Engineer: What is the target?

Analyst: It is a NUDIX family hydrolase from Bacillota, possibly just one domain. The site combines a helix, neighboring strands and a loop bearing lysine and arginine. All structures and binding effects here are model predictions, untested by any assay.

Engineer: The target sequence is MHDLTQKTRKKDIIFEGQILRVRKDEAEMPDGQIVEREVVEHPGGVGIALENEDGKFFLVRQWRYAQEQETLEFPAGKKEKGEDPLMTAMREIVEETGYEGCDWKYLGSMMPTPAYDTEVIELYYARKGAFRGQHLDSDEDLDVAAYSLEELTDAVLAGKLRDAKTMYLTLLLRELRARGEI

The starting binder, a nanobody, is QVQLQESGGGLVQAGGSLRLSCAASGGTISNYDIGWFRQAPGKEREFVAASYARGDYTYYADSVRGRFTISRDNAKNTVYLEMNSLKPEDTAVYYCAAADVRRVDLDPRTGYDFWGQGTQVTVSS

Folding the sequences together gives this model.
């Protein structure tokens, strides 16, 4: 099995925004060929499966500007500089749902778009804790509702849930529940 | 704004068949989930069937499953409800309704913002 490493020979930053940085790199293929690679840099974030006492999970409905439509997603947020992902998750779940999480469990990470985007999402499970009140940023507007795992699974199969982390978490949680791991 | 017009209702004997049409204008049905509902005199409007625009998925109320079929013809911008093995209890005004796919609602029975005027279906014994 040969080494598939492509070596970066030049990085060229073509856009630098508040969230994203876009590069056009020159990369060397294993055979020495030089190719151009477009890379979107993203700081990464967290996704949180918060379960209430009825066994339902909180999801957020919001407008995704780039997709020009509403989505229904597990709560998520970007990491701040130097922040441990678990601290990000604990902060974001209160901000978006108003509830603290407890009995946190790390579920692994995912790469939603590895072909060109550096984003990595760290995934967590928690049980619903105390209500602290929702505190959305001034440019955020979202609705929160709780759904059973069966409802979410059916929604994935019906094409109604199309956000990658939400589709993945739904099916992962179903499997973990079947194995008694949550 | 999408506008919906039902047609194809009428009087039919029990065991018979009808096909209802829901013609859309002012919008294309590929941008809408389409539902069929019905309302008998003195009763609440009830869900019959739904066709999702994305994923080619259909849902049916238990009372009509196996007897009714919902389908789409994008070229004619029309959704159909094929009703077979009709029973007197299917007697109702039938409405089609549309939900914009850019809005998300996981319940196939809710979230419909645009409604037709209805077509009467009467099933005699």
């Amino acid at each position: 099995m040969h080494d598939l490493t492509q070596k970066t020979r030049k990085k060229d930053i073509i856009f630098e925004g508040q969230i994203l940085r876009v590069r056009k790199d020159e990369a060397e293929m294993p055979d020495g060929q030089i190719v151009e690679r477009e890379v979107v840099e993203h700081p990464g974030g967290v996704g949180i499966a918060l379960e209430n006492e009825d066994g339902k999970f909180f999801l957020v409905r919001q407008w995704r500007y780039a997709q020009e439509q509403e989505t229904l997603e597990f709560p998520a947020g970007k990491k701040e500089k130097g922040e441990d992902p678990l601290m990000t998750a604990m902060r974001e779940i209160v901000e978006e749902t108003g509830y603290e999480g407890c009995d946190w469990k790390y579920l692994g990470s995912m790469m939603p778009t590895p072909a060109y985007d550096t984003e990595v999402i760290e995934l967590y499970y928690a049980r619903k804790g105390a209500f602290r009140g929702q505190h959305l940023d001034s440019d955020e507007d979202l609705d929160v509702a709780a759904y059973s795992l069966e409802e979410l699974t059916d929604a994935v199969l019906a094409g109604k849930l199309r956000d990658a982390k939400t589709m993945y978490l739904t099916l992962l949680l179903r499997e973990l529940r079947a194995r008694g791991e949550i | 704004q999408v506008q919906l017009q039902e047609s194809g209702g009428g009087l039919v004997q029990a065991g018979g068949s009808l096909r209802l049409s829901c013609a859309a204008s002012g919008g294309t049905i590929s941008n809408y989930d389409i539902g069929w509902f019905r309302q008998a005199p003195g009763k609440e409007r009830e869900f019959v069937a739904a066709s999702y625009a994305r994923g080619d998925y259909t849902y049916y109320a238990d009372s009509v499953r196996g007897r009714f079929t919902i389908s789409r013809d994008n070229a004619k911008n029309t959704v159909y409800l094929e009703m077979n093995s009709l029973k007197p209890e299917d007697t109702a005004v039938y409405y089609c309704a549309a939900a914009d796919v850019r809005r998300v609602d996981l319940d196939p029975r809710t979230g419909y913002d645009f409604w037709g005027q209805g077509t009467q279906v009467t099933v005699s014994s």

Numbering runs sequentially along each chain, with no antibody scheme. In the first trial, the binder gets asparagine in place of Gly55 and isoleucine in place of Leu106. What happens?

Analyst: Gly55, in CDR2, grazes the target's Ala158, while Leu106, in CDR3, rests against its Leu72, Tyr147 and Ala155. The pair is predicted to improve binding and becomes the parent sequence. Asn55 meets Ala158 and hydrogen-bonds to the target's Leu157 backbone, the binder's Tyr57 also reaches Leu157, and Ile106 keeps leucine's partners. The added CDR2 contacts may help, but neither mutation is tested alone.

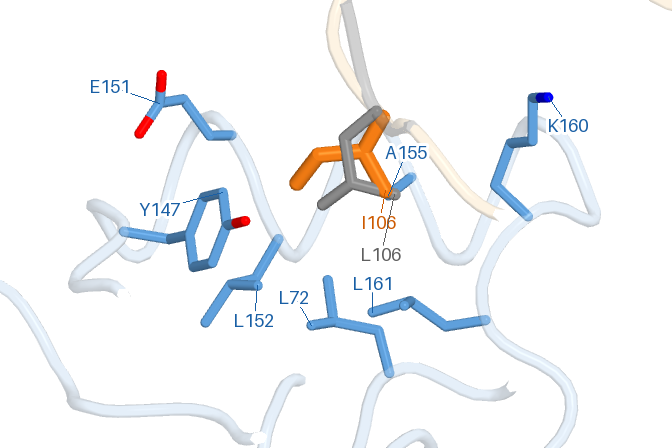
Isoleucine (orange) in place of Leu106 (gray), with target residues in blue, including Leu72, Tyr147 and Ala155. Only one of the repeated predictions is pictured each time, with dashes for its possible hydrogen bonds; only those that persist from model to model count as bonds in the text.

Engineer: What about tyrosine in place of Val104?

Analyst: This CDR3 valine nestles against the target's Arg61, Glu70, Thr71 and Leu72, with a backbone hydrogen bond to Glu70. The variant is expected to be a much weaker binder. The model cannot place it reliably, perhaps because the ring is too big for that space.

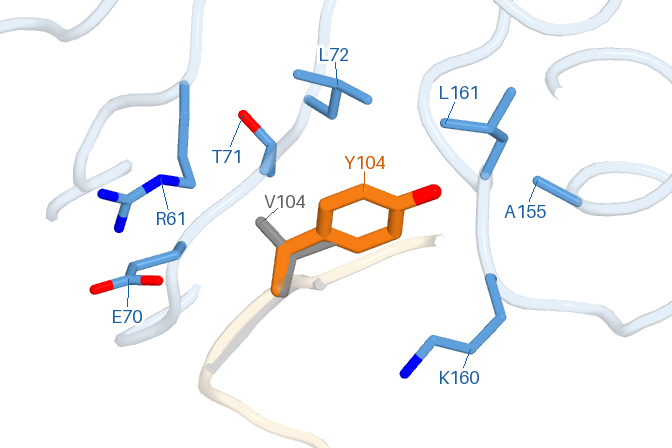
Tyrosine in place of Val104, near the target's Arg61, Glu70, Thr71 and Leu72.

Engineer: And serine in place of Asn55, with phenylalanine in place of Ile106?

Analyst: Asn55 touches the target's Leu157 and Ala158, and Ile106 covers its Leu72, Tyr147 and Ala155 patch. This version is predicted to bind far worse, and no dependable pose emerges. Phenylalanine may crowd a patch suited to aliphatic side chains, though serine could share the blame.

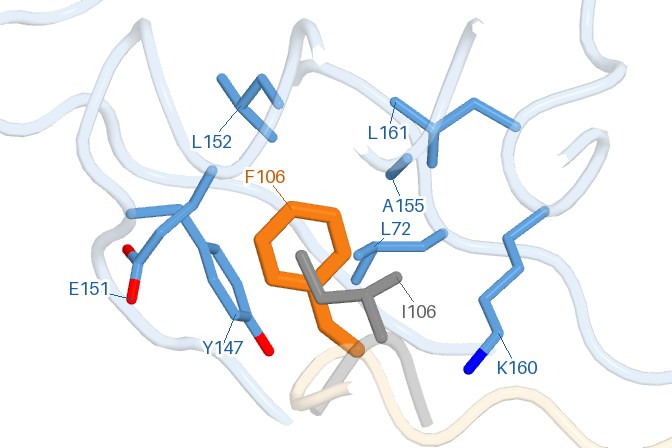
Phenylalanine in place of Ile106, beside the target's Leu72, Tyr147 and Ala155.

Engineer: How does tyrosine in place of Arg102 fare, alongside isoleucine in place of Val104?

Analyst: Arg102, in CDR3, leans on the target's Gln69, and both it and Val104 make backbone hydrogen bonds to the target's Glu70. The mutations are predicted to impair binding severely, leaving the docking uncertain. Even one extra carbon at 104 might be too much, but the tyrosine's effect cannot be separated out.

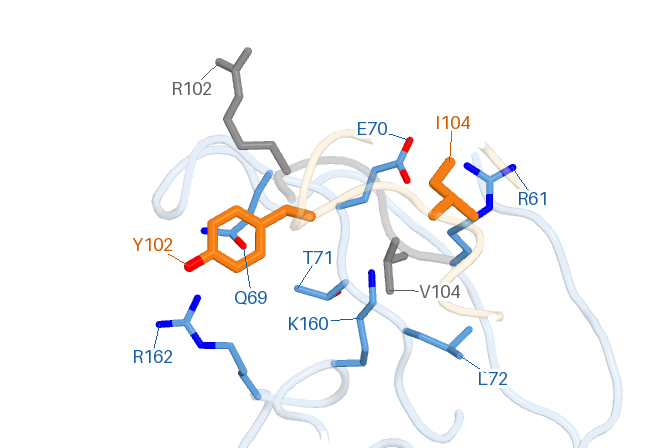
Tyrosine in place of Arg102 and isoleucine in place of Val104, laid onto the earlier pose near the target's Gln69, Glu70 and Thr71.

Engineer: Suppose we take phenylalanine in place of Asp33 and glutamine in place of Arg103?

Analyst: Asp33, in CDR1, forms a salt bridge with the target's Lys160. Arg103, in CDR3, forms one with its Glu70 but lies near the like-charged Arg61. The result is expected to be a far weaker binder, with no trustworthy pose. Both salt bridges become impossible, and this trial cannot say which matters.

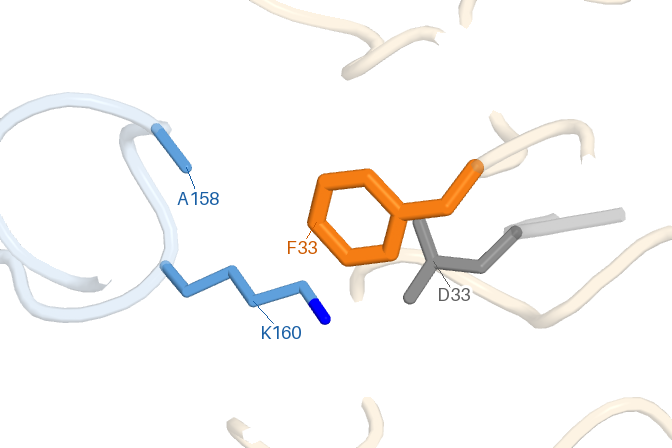
Phenylalanine in place of Asp33, near the target's Ala158 and Lys160.

Engineer: What does serine in place of Arg103 do on its own?

Analyst: It removes both the pairing with Glu70 and the positive charge near Arg61. The variant is predicted to bind better and is the new parent sequence. The backbones of Ser103 and the binder's Val101 now hydrogen-bond to the target's Lys160. In CDR2, Arg54 gains a bond to the target's Gly159 backbone, and Tyr57 one to its Asp154. Meanwhile, binder residues 102 and 104 lose their backbone bonds to Glu70, and Arg102 slips off Gln69. A small neutral residue plausibly eases repulsion and lets CDR3 settle toward Lys160.

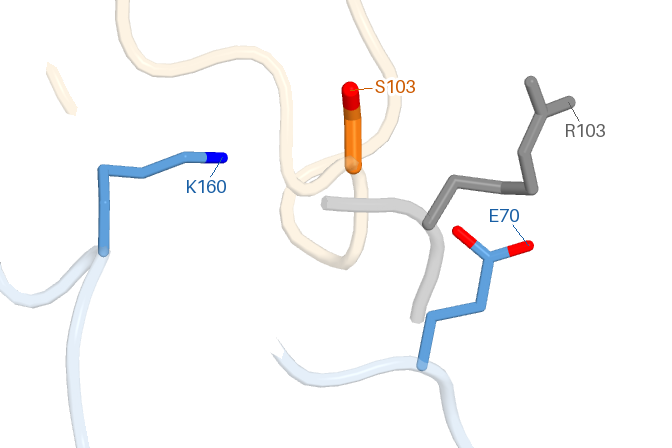
Serine in place of Arg103, with the target's Glu70 and Lys160.

Engineer: What comes of asparagine in place of Tyr52, plus proline in place of Tyr59?

Analyst: Both sit in CDR2, where Tyr52 lies against the target's Ala158 and Lys160, and Tyr59 only brushes its Asp154. The pair is predicted to impair binding greatly, and the placement becomes unreliable. Asparagine offers less packing surface, and proline may distort the backbone; either could be responsible.

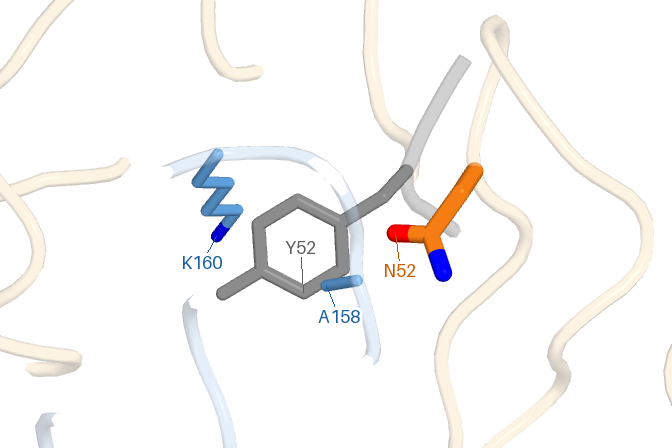
Asparagine in place of Tyr52, beside the target's Ala158 and Lys160.

Engineer: And tyrosine in place of Val104, now that the parent sequence has Ser103?

Analyst: Here the valine contacts the target's Arg61, Glu70 and Thr71. Tyrosine is again predicted to bind much worse, without a convincing pose. The rearranged contacts apparently still leave no room for a ring.

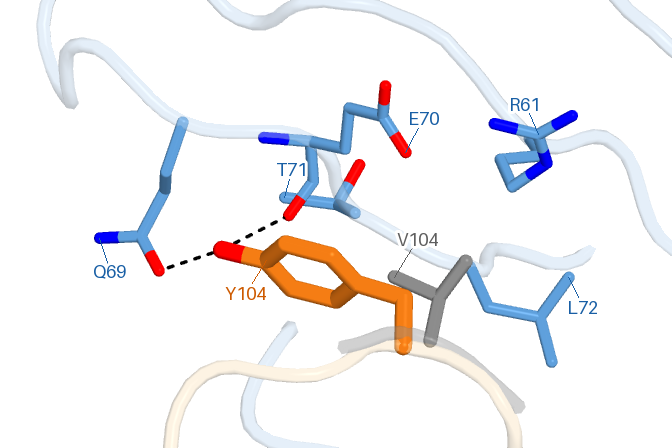
Tyrosine in place of Val104, near the target's Arg61, Glu70 and Thr71.

Engineer: What about alanine in place of Asn55 and asparagine in place of Arg102?

Analyst: Asn55 bonds to the target's Leu157 backbone and touches Ala158, while Arg102 now only skims its Gln69. This design is expected to be a stronger binder, so both mutations join the parent sequence. Ala55 keeps the Ala158 contact, and Asn102 stays marginal. The bond to Leu157 disappears, as does the one between the binder's Arg54 and the target's Gly159, so the contacts do not explain the gain.

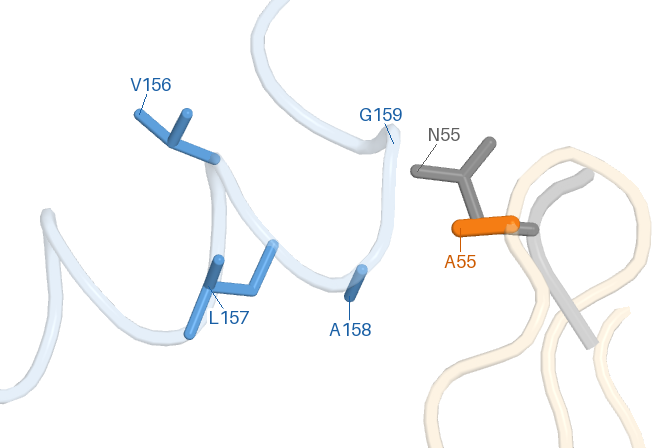
Alanine in place of Asn55, near the target's Leu157, Ala158 and Gly159.

Engineer: How about proline in place of Asp33?

Analyst: Asp33 still pairs with the target's Lys160. This single mutation is predicted to impair binding heavily, and the model finds no firm pose. Losing the charge is a likely cause, although proline could also bend CDR1.

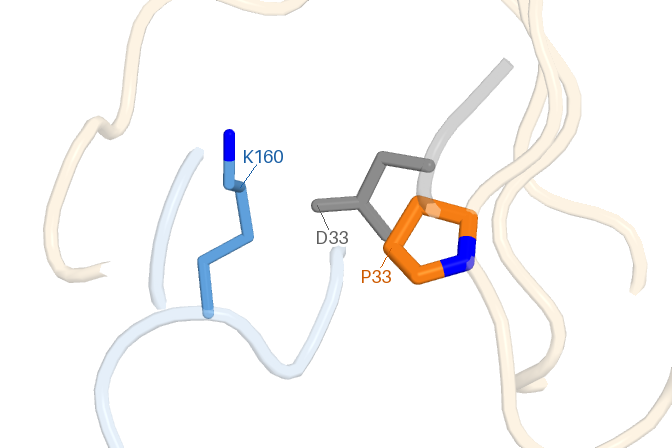
Proline in place of Asp33, with the target's Lys160.

Engineer: And glutamine in place of Asp33, together with tryptophan in place of Tyr57?

Analyst: Asp33 supplies that salt bridge, and Tyr57 hydrogen-bonds to the target's Asp154 while covering Leu157 and Ala158. The variant is predicted to bind far worse, with its position unresolved. Glutamine lacks the charge and tryptophan lacks the hydroxyl, so both may contribute.

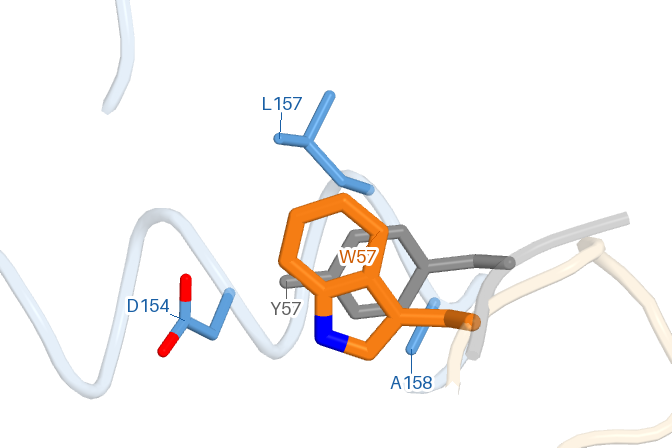
Tryptophan in place of Tyr57, beside the target's Asp154, Leu157 and Ala158.

Engineer: What happens with glycine in place of Tyr57 and aspartate in place of Ser103?

Analyst: Tyr57 lies along the target's helix, and Ser103 bonds through its backbone to Lys160. A much weaker binder is expected. Asp103 preserves the backbone bond, but Gly57 makes no lasting contact. That points toward the missing tyrosine, without clearing the added charge.

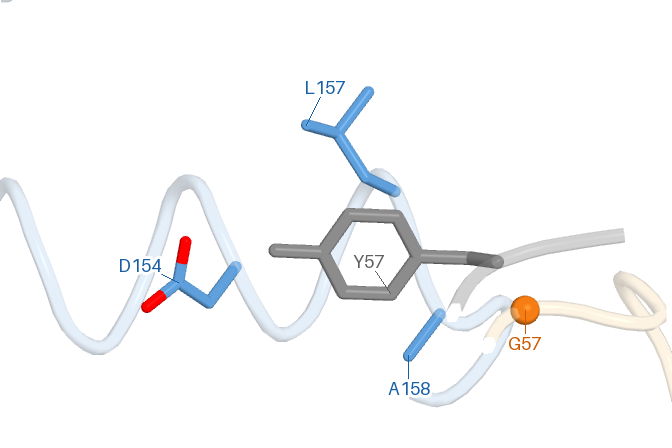
Glycine in place of Tyr57, near the target's Asp154, Leu157 and Ala158.

Engineer: What if we have tryptophan in place of both Asp33 and Val104?

Analyst: Asp33 engages the target's Lys160, and Val104 its Arg61, Glu70 and Thr71. The design is predicted to bind much worse and has no credible pose. It combines a lost salt bridge with bulk at 104, and either might suffice.

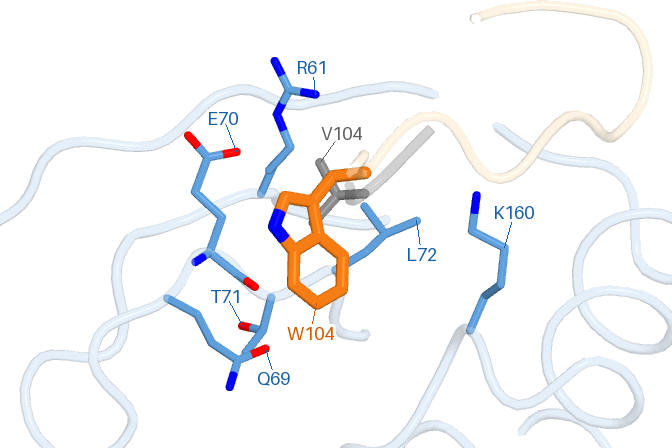
Tryptophan in place of Val104, near the target's Arg61, Glu70 and Thr71.

Engineer: And glutamate in place of both Asp100 and Asn102?

Analyst: These CDR3 residues make only glancing contact with the target's Lys160 and Gln69, respectively. The mutations are predicted to impair binding, though not drastically. Both glutamates remain peripheral, with Glu102 also grazing the target's Glu70. Repulsion between those acids is possible, but such faint contacts settle little.

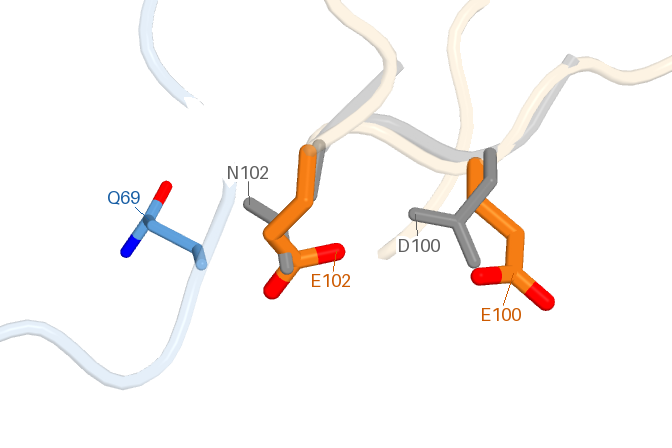
Glutamate in place of Asn102 and Asp100, with the target's Gln69.

Engineer: What about glutamate in place of Tyr52, with valine in place of Tyr59?

Analyst: Tyr52 rests on the target's Ala158 and Lys160, and Tyr59 just reaches its Asp154. This variant is expected to be a far weaker binder. Glu52 keeps Ala158 and forms a salt bridge with Lys160, which the binder's Ile106 now touches too. However, Val59 has no stable contact, Tyr57 loses its bond to Asp154, and Val101 and Ser103 lose theirs to Lys160. The new charge pair seemingly cannot repay those losses, whichever mutation causes them.

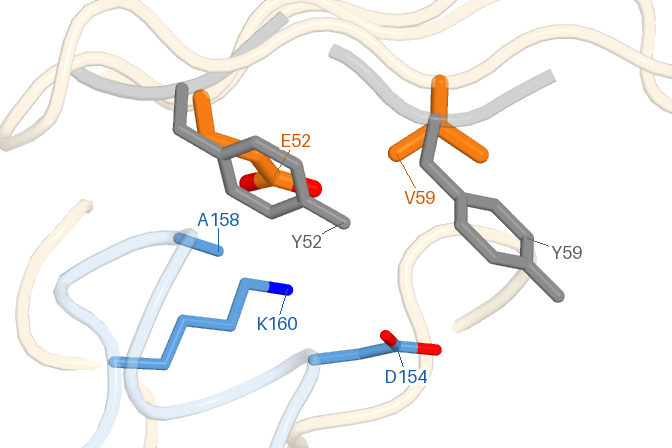
Glutamate in place of Tyr52 and valine in place of Tyr59, with the target's Asp154, Ala158 and Lys160.

Engineer: Which design comes out best?

Analyst: The one carrying Ala55, Asn102, Ser103 and Ile106. It is predicted to bind far better than the starting nanobody, with a confidently modelled interface. Its sequence is QVQLQESGGGLVQAGGSLRLSCAASGGTISNYDIGWFRQAPGKEREFVAASYARADYTYYADSVRGRFTISRDNAKNTVYLEMNSLKPEDTAVYYCAAADVNSVDIDPRTGYDFWGQGTQVTVSS

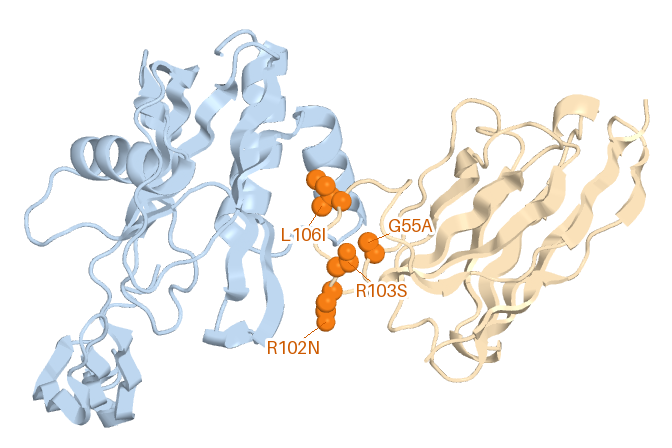
The final complex, with the target pale blue, the binder pale orange and side chains that differ from the start as orange spheres.

Engineer: So what does this target want from a binder?

Analyst: The predictions favor surrounding the target's Lys160 with the binder's acidic Asp33, aromatic Tyr52 and the backbones of residues 101 and 103, with small, neutral serine preferred to arginine at 103. Along the target's helix, they favor Tyr57 for its ring and its bond to Asp154, while alanine suffices at 55. Compact Val104 suits the target's strands, and aliphatic Ile106 suits the patch of Leu72, Tyr147, Glu151 and Ala155.

They argue against a ring at 104 and proline at 33. Less certainly, since the mutations come in pairs, they discourage other replacements of Asp33, replacing the tyrosines at 52, 57 and 59, phenylalanine at 106, and glutamates at 100 and 102.